# Editing a nanobody against AfsQ1

The target was AfsQ1, a bacterial transcriptional regulatory protein, possibly represented here by a single domain. Its site combined a largely hydrophobic helical surface with an adjoining loop, bordered by charged residues.

Target sequence: MSEKKILFVDDEVQILQMLEEAFKLYDYKVLTAESAESALEILAKESIMVMFLDLKLPGMSGIDLCRQIRKKNQIAVIHALTGYSNFFGLLECRSAGFDDFFIKPVGLKALFKAAESAFEKIERWKVFEYDLA

Starting nanobody (VHH): QVQLQESGGGLVQPGGSLRLSCSASGSDNIFFTMGWYRQALGKQRELVANIWLSGSTNYIDSVKGRFTISRDNAKNMVYLQMNSLKPEDTAVYFCNAQEWLVGRRLEIYDYWGQGTQVTVSS

In silico complex, binder last:
């Protein structure tokens, strides 16, 4: 049985705790990181194809994190979460390799819909992986 | 515009039962917490019962064993089954729902219904 793994990256622990609790109820395996550096450590050990990255992080930004991820993973569906005061242009997010972005504050329903859509996309792309053998 | 609409209040004799319902409209959002509060004449609004998205519940002591809170997440509905009603349960009952949002920090917003009167008298 394929696990549906999601990575959330946000420096606010209470946000990560809420997201983990909520998404586990819907049968997702949830991994969380408080920084881009911690996220990269997780990604070195885990195959994760759906991610939500806060753009404003201490140290390495979410934009830079996405660029690092894309050096090794062109298939994952990566979503940006951004605040108005830290808004990066759509072009910069696309150029970094984000598949979509959400302007904070954002509710659980929007994130659930994004996750569902992301996994449907990943399932379709499995056909390409199978055929490229 | 999130709007909460209560129904099911009314007049009932002691020992009777009522079922309150509350629907949330104006948003297709998921509420992390939903609940019922009540306010008797001349008193402050008090919690009666809460229910979390997980299904976990909390009740004030005076209603434990008599009241049951439940929710339907797909319909954004919350219910309060009130059994063995007593005159001291007489109050306006308010539906509450909380959105929990991912902002810079965790953001919690409360929404309230207009209330429904429950009167327990012989």
């Amino acid at each position: 049985m394929s696990e549906k793994k999601i990575l959330f990256v946000d420096d606010e622990v209470q946000i990560l705790q809420m997201l983990e609790e909520a998404f586990k109820l819907y049968d997702y395996k949830v991994l969380t990181a408080e920084s881009a550096e911690s996220a990269l450590e997780i990604l070195a050990k885990e195959s994760i194809m759906v991610m939500f990255l806060d753009l404003k992080l201490p140290g390495m930004s979410g934009i830079d994190l996405c660029r690092q991820i894309r050096k090794k993973n062109q298939i994952a569906v990566i979503h940006a979460l951004t605040g108005y005061s830290n808004f990066f242009g759509l072009l910069e997010c696309r150029s970094a390799g984000f598949d979509d972005f959400f302007i904070k504050p954002v509710g659980l329903k929007a994130l659930f819909k994004a996750a569902e859509s992301a996994f449907e996309k990943i399932e379709r792309w499995k056909v390409f992986e199978y055929d490229l053998a | 515009q999130v709007q909460l609409q209560e129904s099911g209040g009314g007049l009932v004799q002691p020992g009777g039962s009522l079922r309150l319902s509350c629907s949330a409209s104006g948003s297709d959002n998921i509420f992390f917490t939903m609940g019922w509060y009540r306010q008797a004449l001349g008193k402050q609004r008090e919690l009666v019962a809460n229910i979390w998205l997980s299904g976990s519940t909390n009740y004030i002591d005076s209603v434990k064993g008599r009241f049951t809170i439940s929710r339907d997440n797909a319909k954004n509905m919350v219910y309060l089954q009130m059994n063995s009603l007593k005159p001291e349960d007489t109050a306006v009952y308010f539906c509450n729902a909380q959105e929990w949002l991912v902002g810079r920090r965790l953001e919690i917003y409360d929404y309230w219904g207009q209330g429904t009167q429950v009167t327990v008298s012989s």

Every structure and binding outcome here came from prediction rather than measurement. Numbering runs sequentially along each chain, not by an antibody scheme.

Initially, the binder's CDR1 lay against target M18, E21, K109 and F112, and CDR2 against target L25. CDR3 reached from the helix carrying target I15 to the loop carrying target V106. Each design was made from, and compared with, the best so far, called the template.

## Design 1: V to I at position 102

This CDR3 edit left predicted binding essentially unchanged. Valine packed against target I15, L19 and V106 and formed a backbone hydrogen bond with V106. Isoleucine kept these contacts and also reached target M18 and L111, without evident benefit. The starting design remained the template.

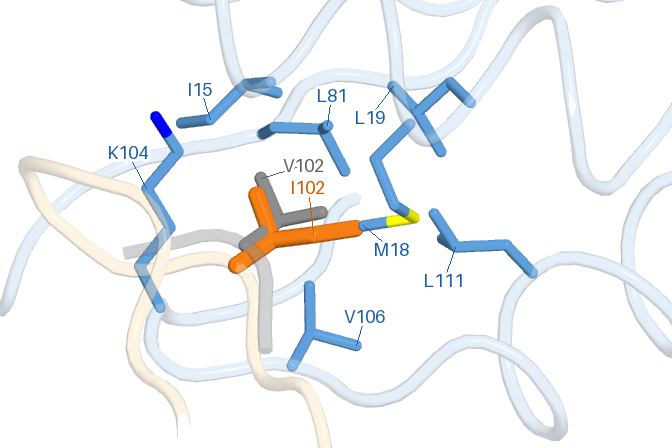
V to I at position 102, with the old side chain gray, the new one orange, and target residues including I15, M18 and V106 blue. These views use one predicted model apiece and draw its polar contacts as dashes; a bond that most other predictions lack is treated as absent in the text.

## Design 2: W to F at position 52, S to G at position 54

Together, these CDR2 edits improved predicted binding. Binder W52 had no stable contact, whereas F52 grazed target E21. Binder G54 traded serine's packing against target L25 for light contact with E21 and L25. Elsewhere, binder D28 gained a salt bridge to target K109. Smaller residues may have let the loop settle, though neither edit was isolated. Both entered the template.

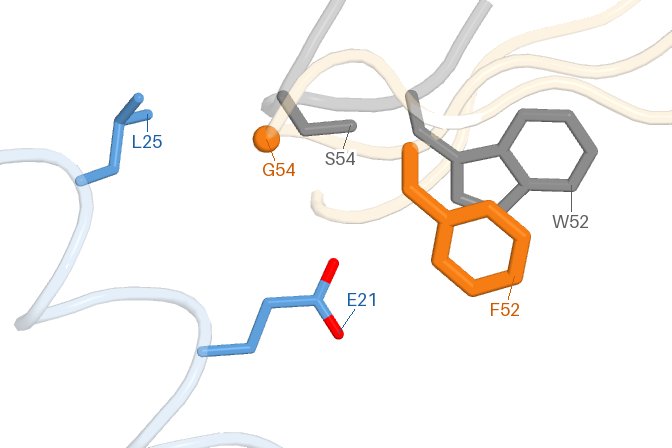
W to F at position 52 and S to G at position 54, beside target E21 and L25.

## Design 3: V to I at position 102

On the new template, this edit greatly reduced predicted binding. Isoleucine again added target M18 and L111 to valine's contacts, so the contacts did not explain the different outcome. The edit's effect apparently depended on the rest of the binder. Valine stayed.

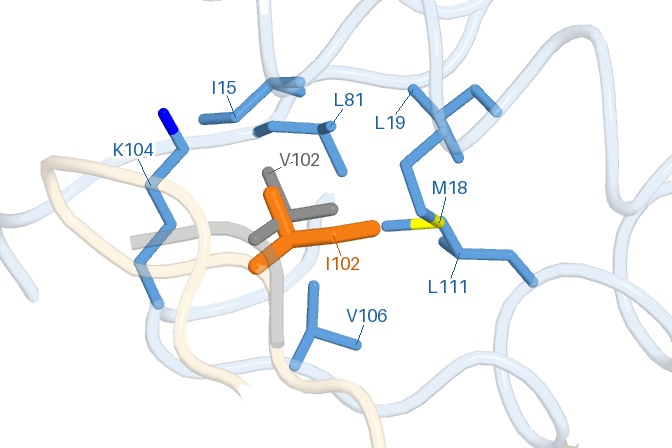
V to I at position 102, among target I15, M18, L19 and L111.

## Design 4: N to D at position 29, L to I at position 53

Predicted binding improved with this pair. In CDR1, N29 had only brushed target K109. Binder D29 rested against target G107 and hydrogen-bonded to the backbone of L108 and K109. Those residues began a helix, where exposed backbone NH groups generally suit a carboxylate.

In CDR2, I53 kept leucine's contacts with target A22 and L25. Binder F32 gained packing against target A22 and L108, while binder D28 lost its bridge to target K109. Capping the helix plausibly helped, but the credit could not be divided. Both edits were carried forward.

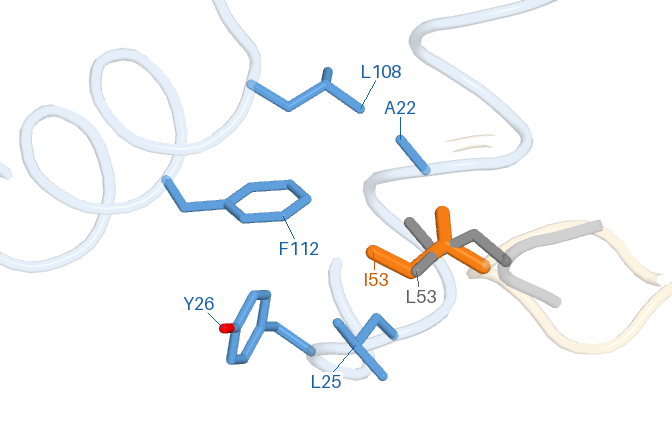
L to I at position 53, near target A22, L25 and F112.

## Design 5: F to R at position 52, G to Y at position 103

These edits sharply reduced predicted binding. Binder R52 added a salt bridge to target E21. In CDR3, Y103 kept glycine's backbone hydrogen bond to target K104 and added packing against K104 and P105. However, binder G54 lost its hydrogen bond to target E21, and CDR1 lost some packing. Accommodating the new side chains may have disturbed the wider fit. Neither was kept.

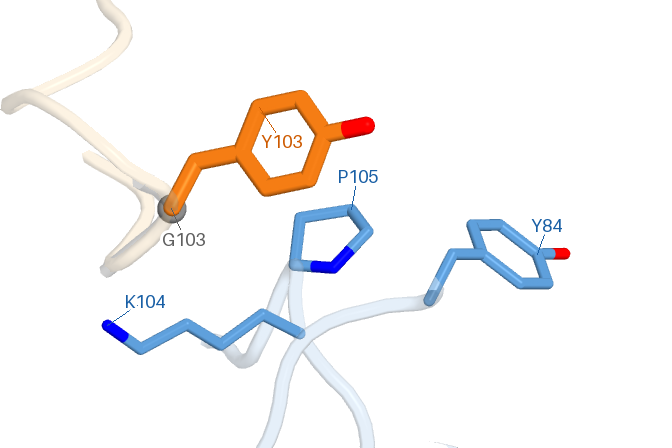
G to Y at position 103, with target Y84, K104 and P105.

## Design 6: F to S at position 32, R to Y at position 104

Predicted binding was greatly reduced. In CDR1, F32 had spanned target M18, E21, A22 and L108, whereas serine scarcely reached L108. In CDR3, tyrosine removed a positive charge near target K56 but made only glancing contacts. Binder G54 and G55 also lost their hydrogen bonds to target E21. These losses probably outweighed any relief of repulsion, and the template stood.

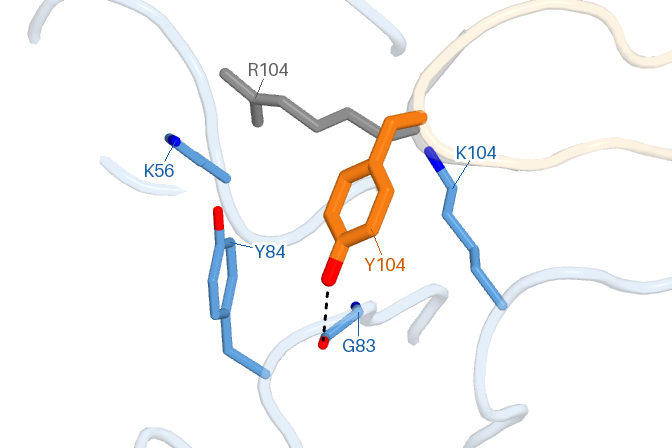
R to Y at position 104, near target K56, Y84 and K104.

## Design 7: I to V at position 53

Shortening this CDR2 side chain reduced predicted binding. Valine met target Y26 instead of A22 and L25, and the backbone of binder G54 and G55 no longer bonded to target E21. The longer side chain seemed to help position the loop, and isoleucine was retained.

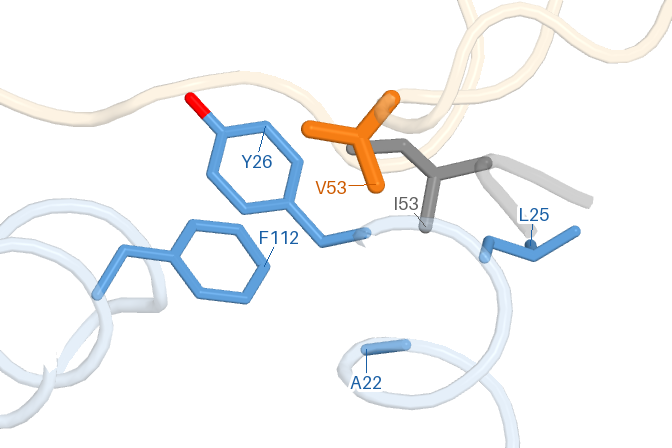
I to V at position 53, with target A22, L25 and Y26.

## Design 8: F to L at position 32, F to Y at position 52

A large reduction in predicted binding followed. Binder L32 held on to target L108 but not M18, E21 or A22, and binder Y52 made no lasting contact. The backbone bonds from binder G54 and G55 to target E21 disappeared again. As in design 6, losing the broad ring at position 32 was a plausible cause, confounded by a second edit. Both edits were dropped.

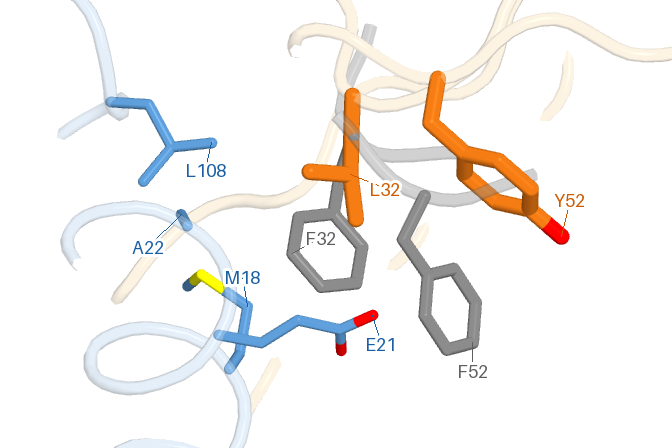
F to L at position 32 and F to Y at position 52, with target M18, E21, A22 and L108.

## Design 9: D to G at position 29, V to T at position 102

This pair strongly reduced predicted binding. Glycine gave up aspartate's hydrogen bonds to the start of the target helix. Threonine kept the backbone pairing with target V106 and added a hydrogen bond there, but brought a polar group near hydrophobic target I15 and L19. Either edit could have been costly, and neither was adopted.

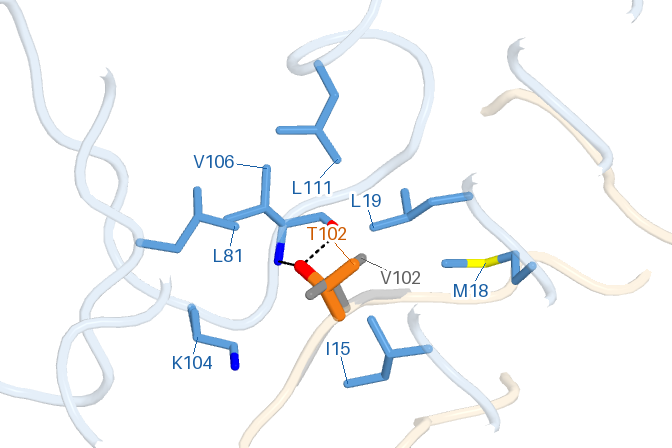
V to T at position 102, among target I15, L19 and V106.

## Design 10: V to I at position 102

On this template, predicted binding was about the same with isoleucine. It preserved valine's contact with target I15 and backbone bond to V106, and added M18 and L19. Meanwhile, binder L106 lost target M18, and binder E107 lost target P105. Gains and losses may have cancelled. The template kept valine.

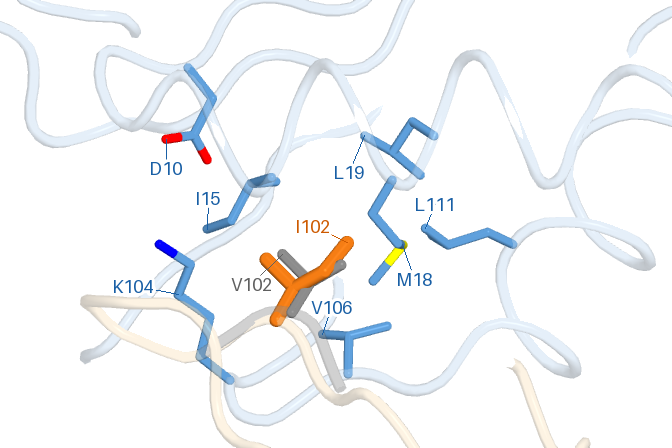
V to I at position 102, beside target I15, M18 and L19.

## Design 11: L to R at position 101, G to L at position 103

With these CDR3 edits, predicted binding was much reduced. Binder L101 had packed against target P105 and V106, whereas arginine only skimmed V106. Binder L103 reached target P105 but lacked glycine's backbone hydrogen bond to target K104. The new packing apparently could not replace the original fit between the loops, so the template stood.

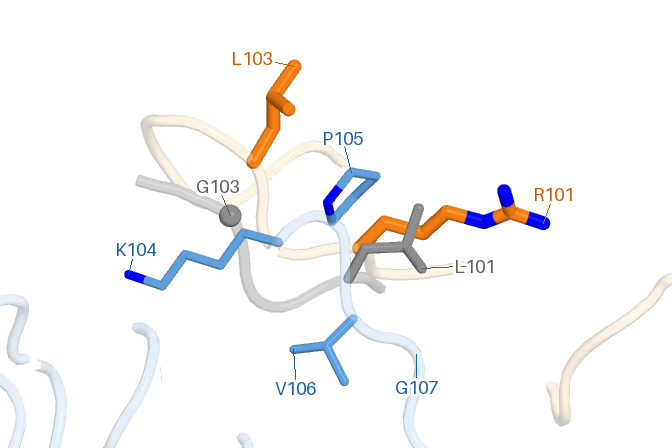
L to R at position 101 and G to L at position 103, along target K104 to G107.

## Design 12: F to S at position 52

Serine made no appreciable difference to predicted binding. A hydrogen bond to target E21 replaced the ring's packing against it, while other contacts shifted both ways. This suggested that position 52 did not require an aromatic residue. Phenylalanine remained in the template.

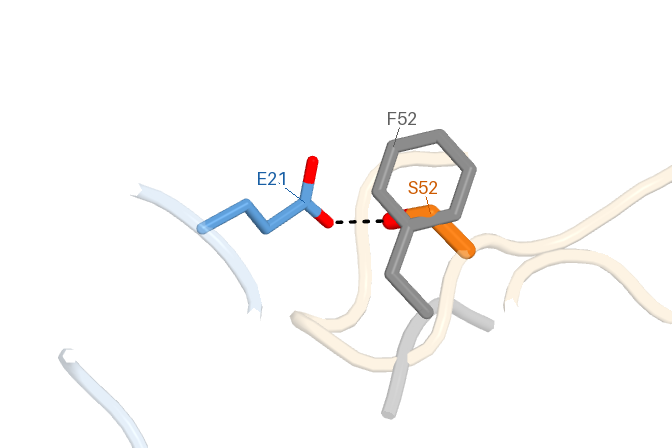
F to S at position 52, next to target E21.

## Design 13: L to K at position 106

This CDR3 edit reduced predicted binding. Leucine had covered target Q14, I15 and M18. Lysine gained a hydrogen bond to Q14 but lost I15. Binder V102 also lost target I15, and binder G103 lost its bond to target K104. A charged side chain probably suited this hydrophobic patch less well. Leucine stayed.

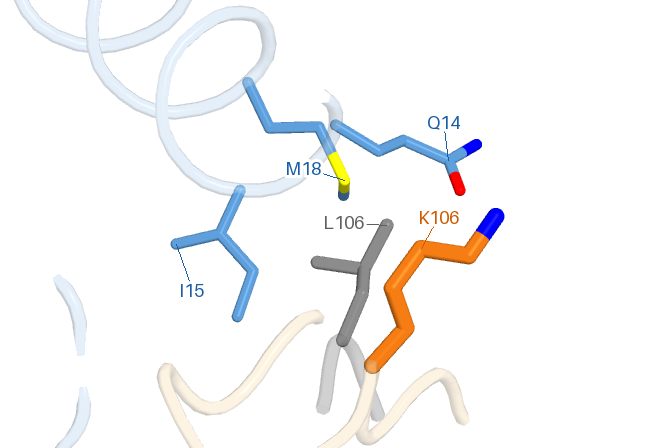
L to K at position 106, with target Q14, I15 and M18.

## Design 14: I to V at position 30

Trimming this CDR1 residue improved predicted binding. Isoleucine had leaned against target K109 and F112, whereas valine packed against target L108. As the only edit, it accounted for the gain, perhaps because the smaller side chain fitted the helix more comfortably. It joined the template.

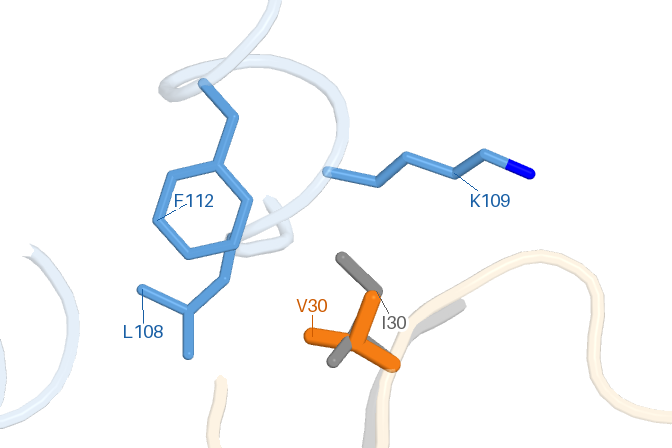
I to V at position 30, beside target L108, K109 and F112.

## Design 15: V to S at position 102

Predicted binding was severely reduced by serine. Valine had packed against target I15 and V106, but the variant could not be placed reliably on the target, so its contacts were unknown. Loss of hydrophobic packing was a reasonable inference. The edit was discarded.

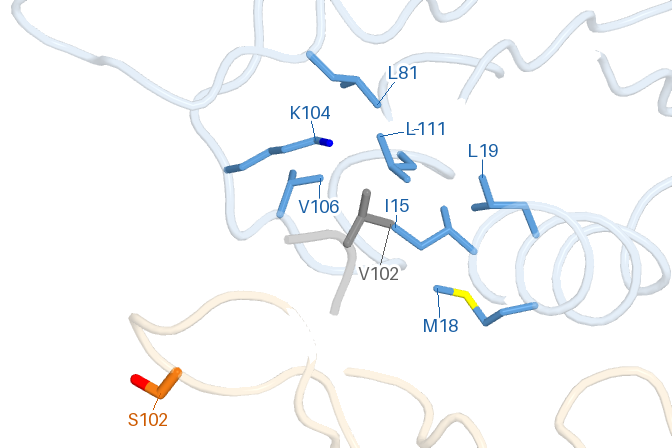
V to S at position 102, overlaid on the template's pose near target I15, L19 and V106.

## What the predictions favored

Design 14 was the best overall, with predicted binding greatly improved over the start. It carried the new residues D29, V30, F52, I53 and G54.

Final sequence: QVQLQESGGGLVQPGGSLRLSCSASGSDDVFFTMGWYRQALGKQRELVANIFIGGSTNYIDSVKGRFTISRDNAKNMVYLQMNSLKPEDTAVYFCNAQEWLVGRRLEIYDYWGQGTQVTVSS

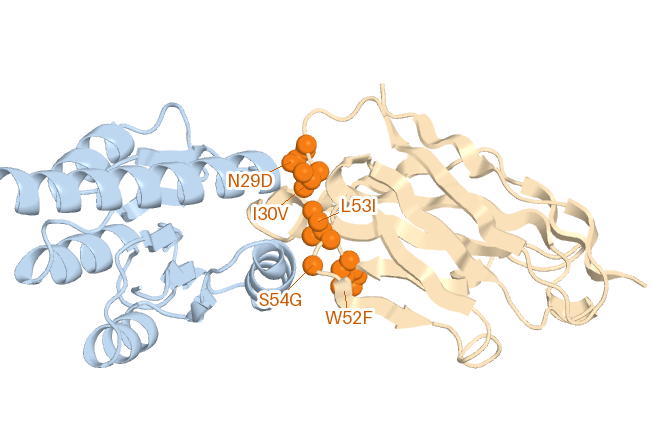
The final complex, with the target pale blue, the binder pale orange, and side chains differing from the start as orange spheres.

In CDR1, the predictions favored aspartate at position 29 to cap the target helix, compact valine at 30, and phenylalanine at 32 to span target M18, A22 and L108. In CDR2, they favored isoleucine over valine at 53, with binder G54, G55 and S56 offering backbone hydrogen bonds to target E21. Position 52 accepted phenylalanine or serine.

In CDR3, they favored hydrophobic residues at 101, 102 and 106 and glycine at 103, with backbone bonds to target K104 and V106. Isoleucine never bettered valine at 102. Evidence for positions 29, 32, 54, 101 and 103 came only from paired edits and was less certain.

The edits to avoid were those that put polar or charged groups on the hydrophobic patch, removed the ring at position 32, or added local contacts at the expense of hydrogen bonds made by the binder's backbone.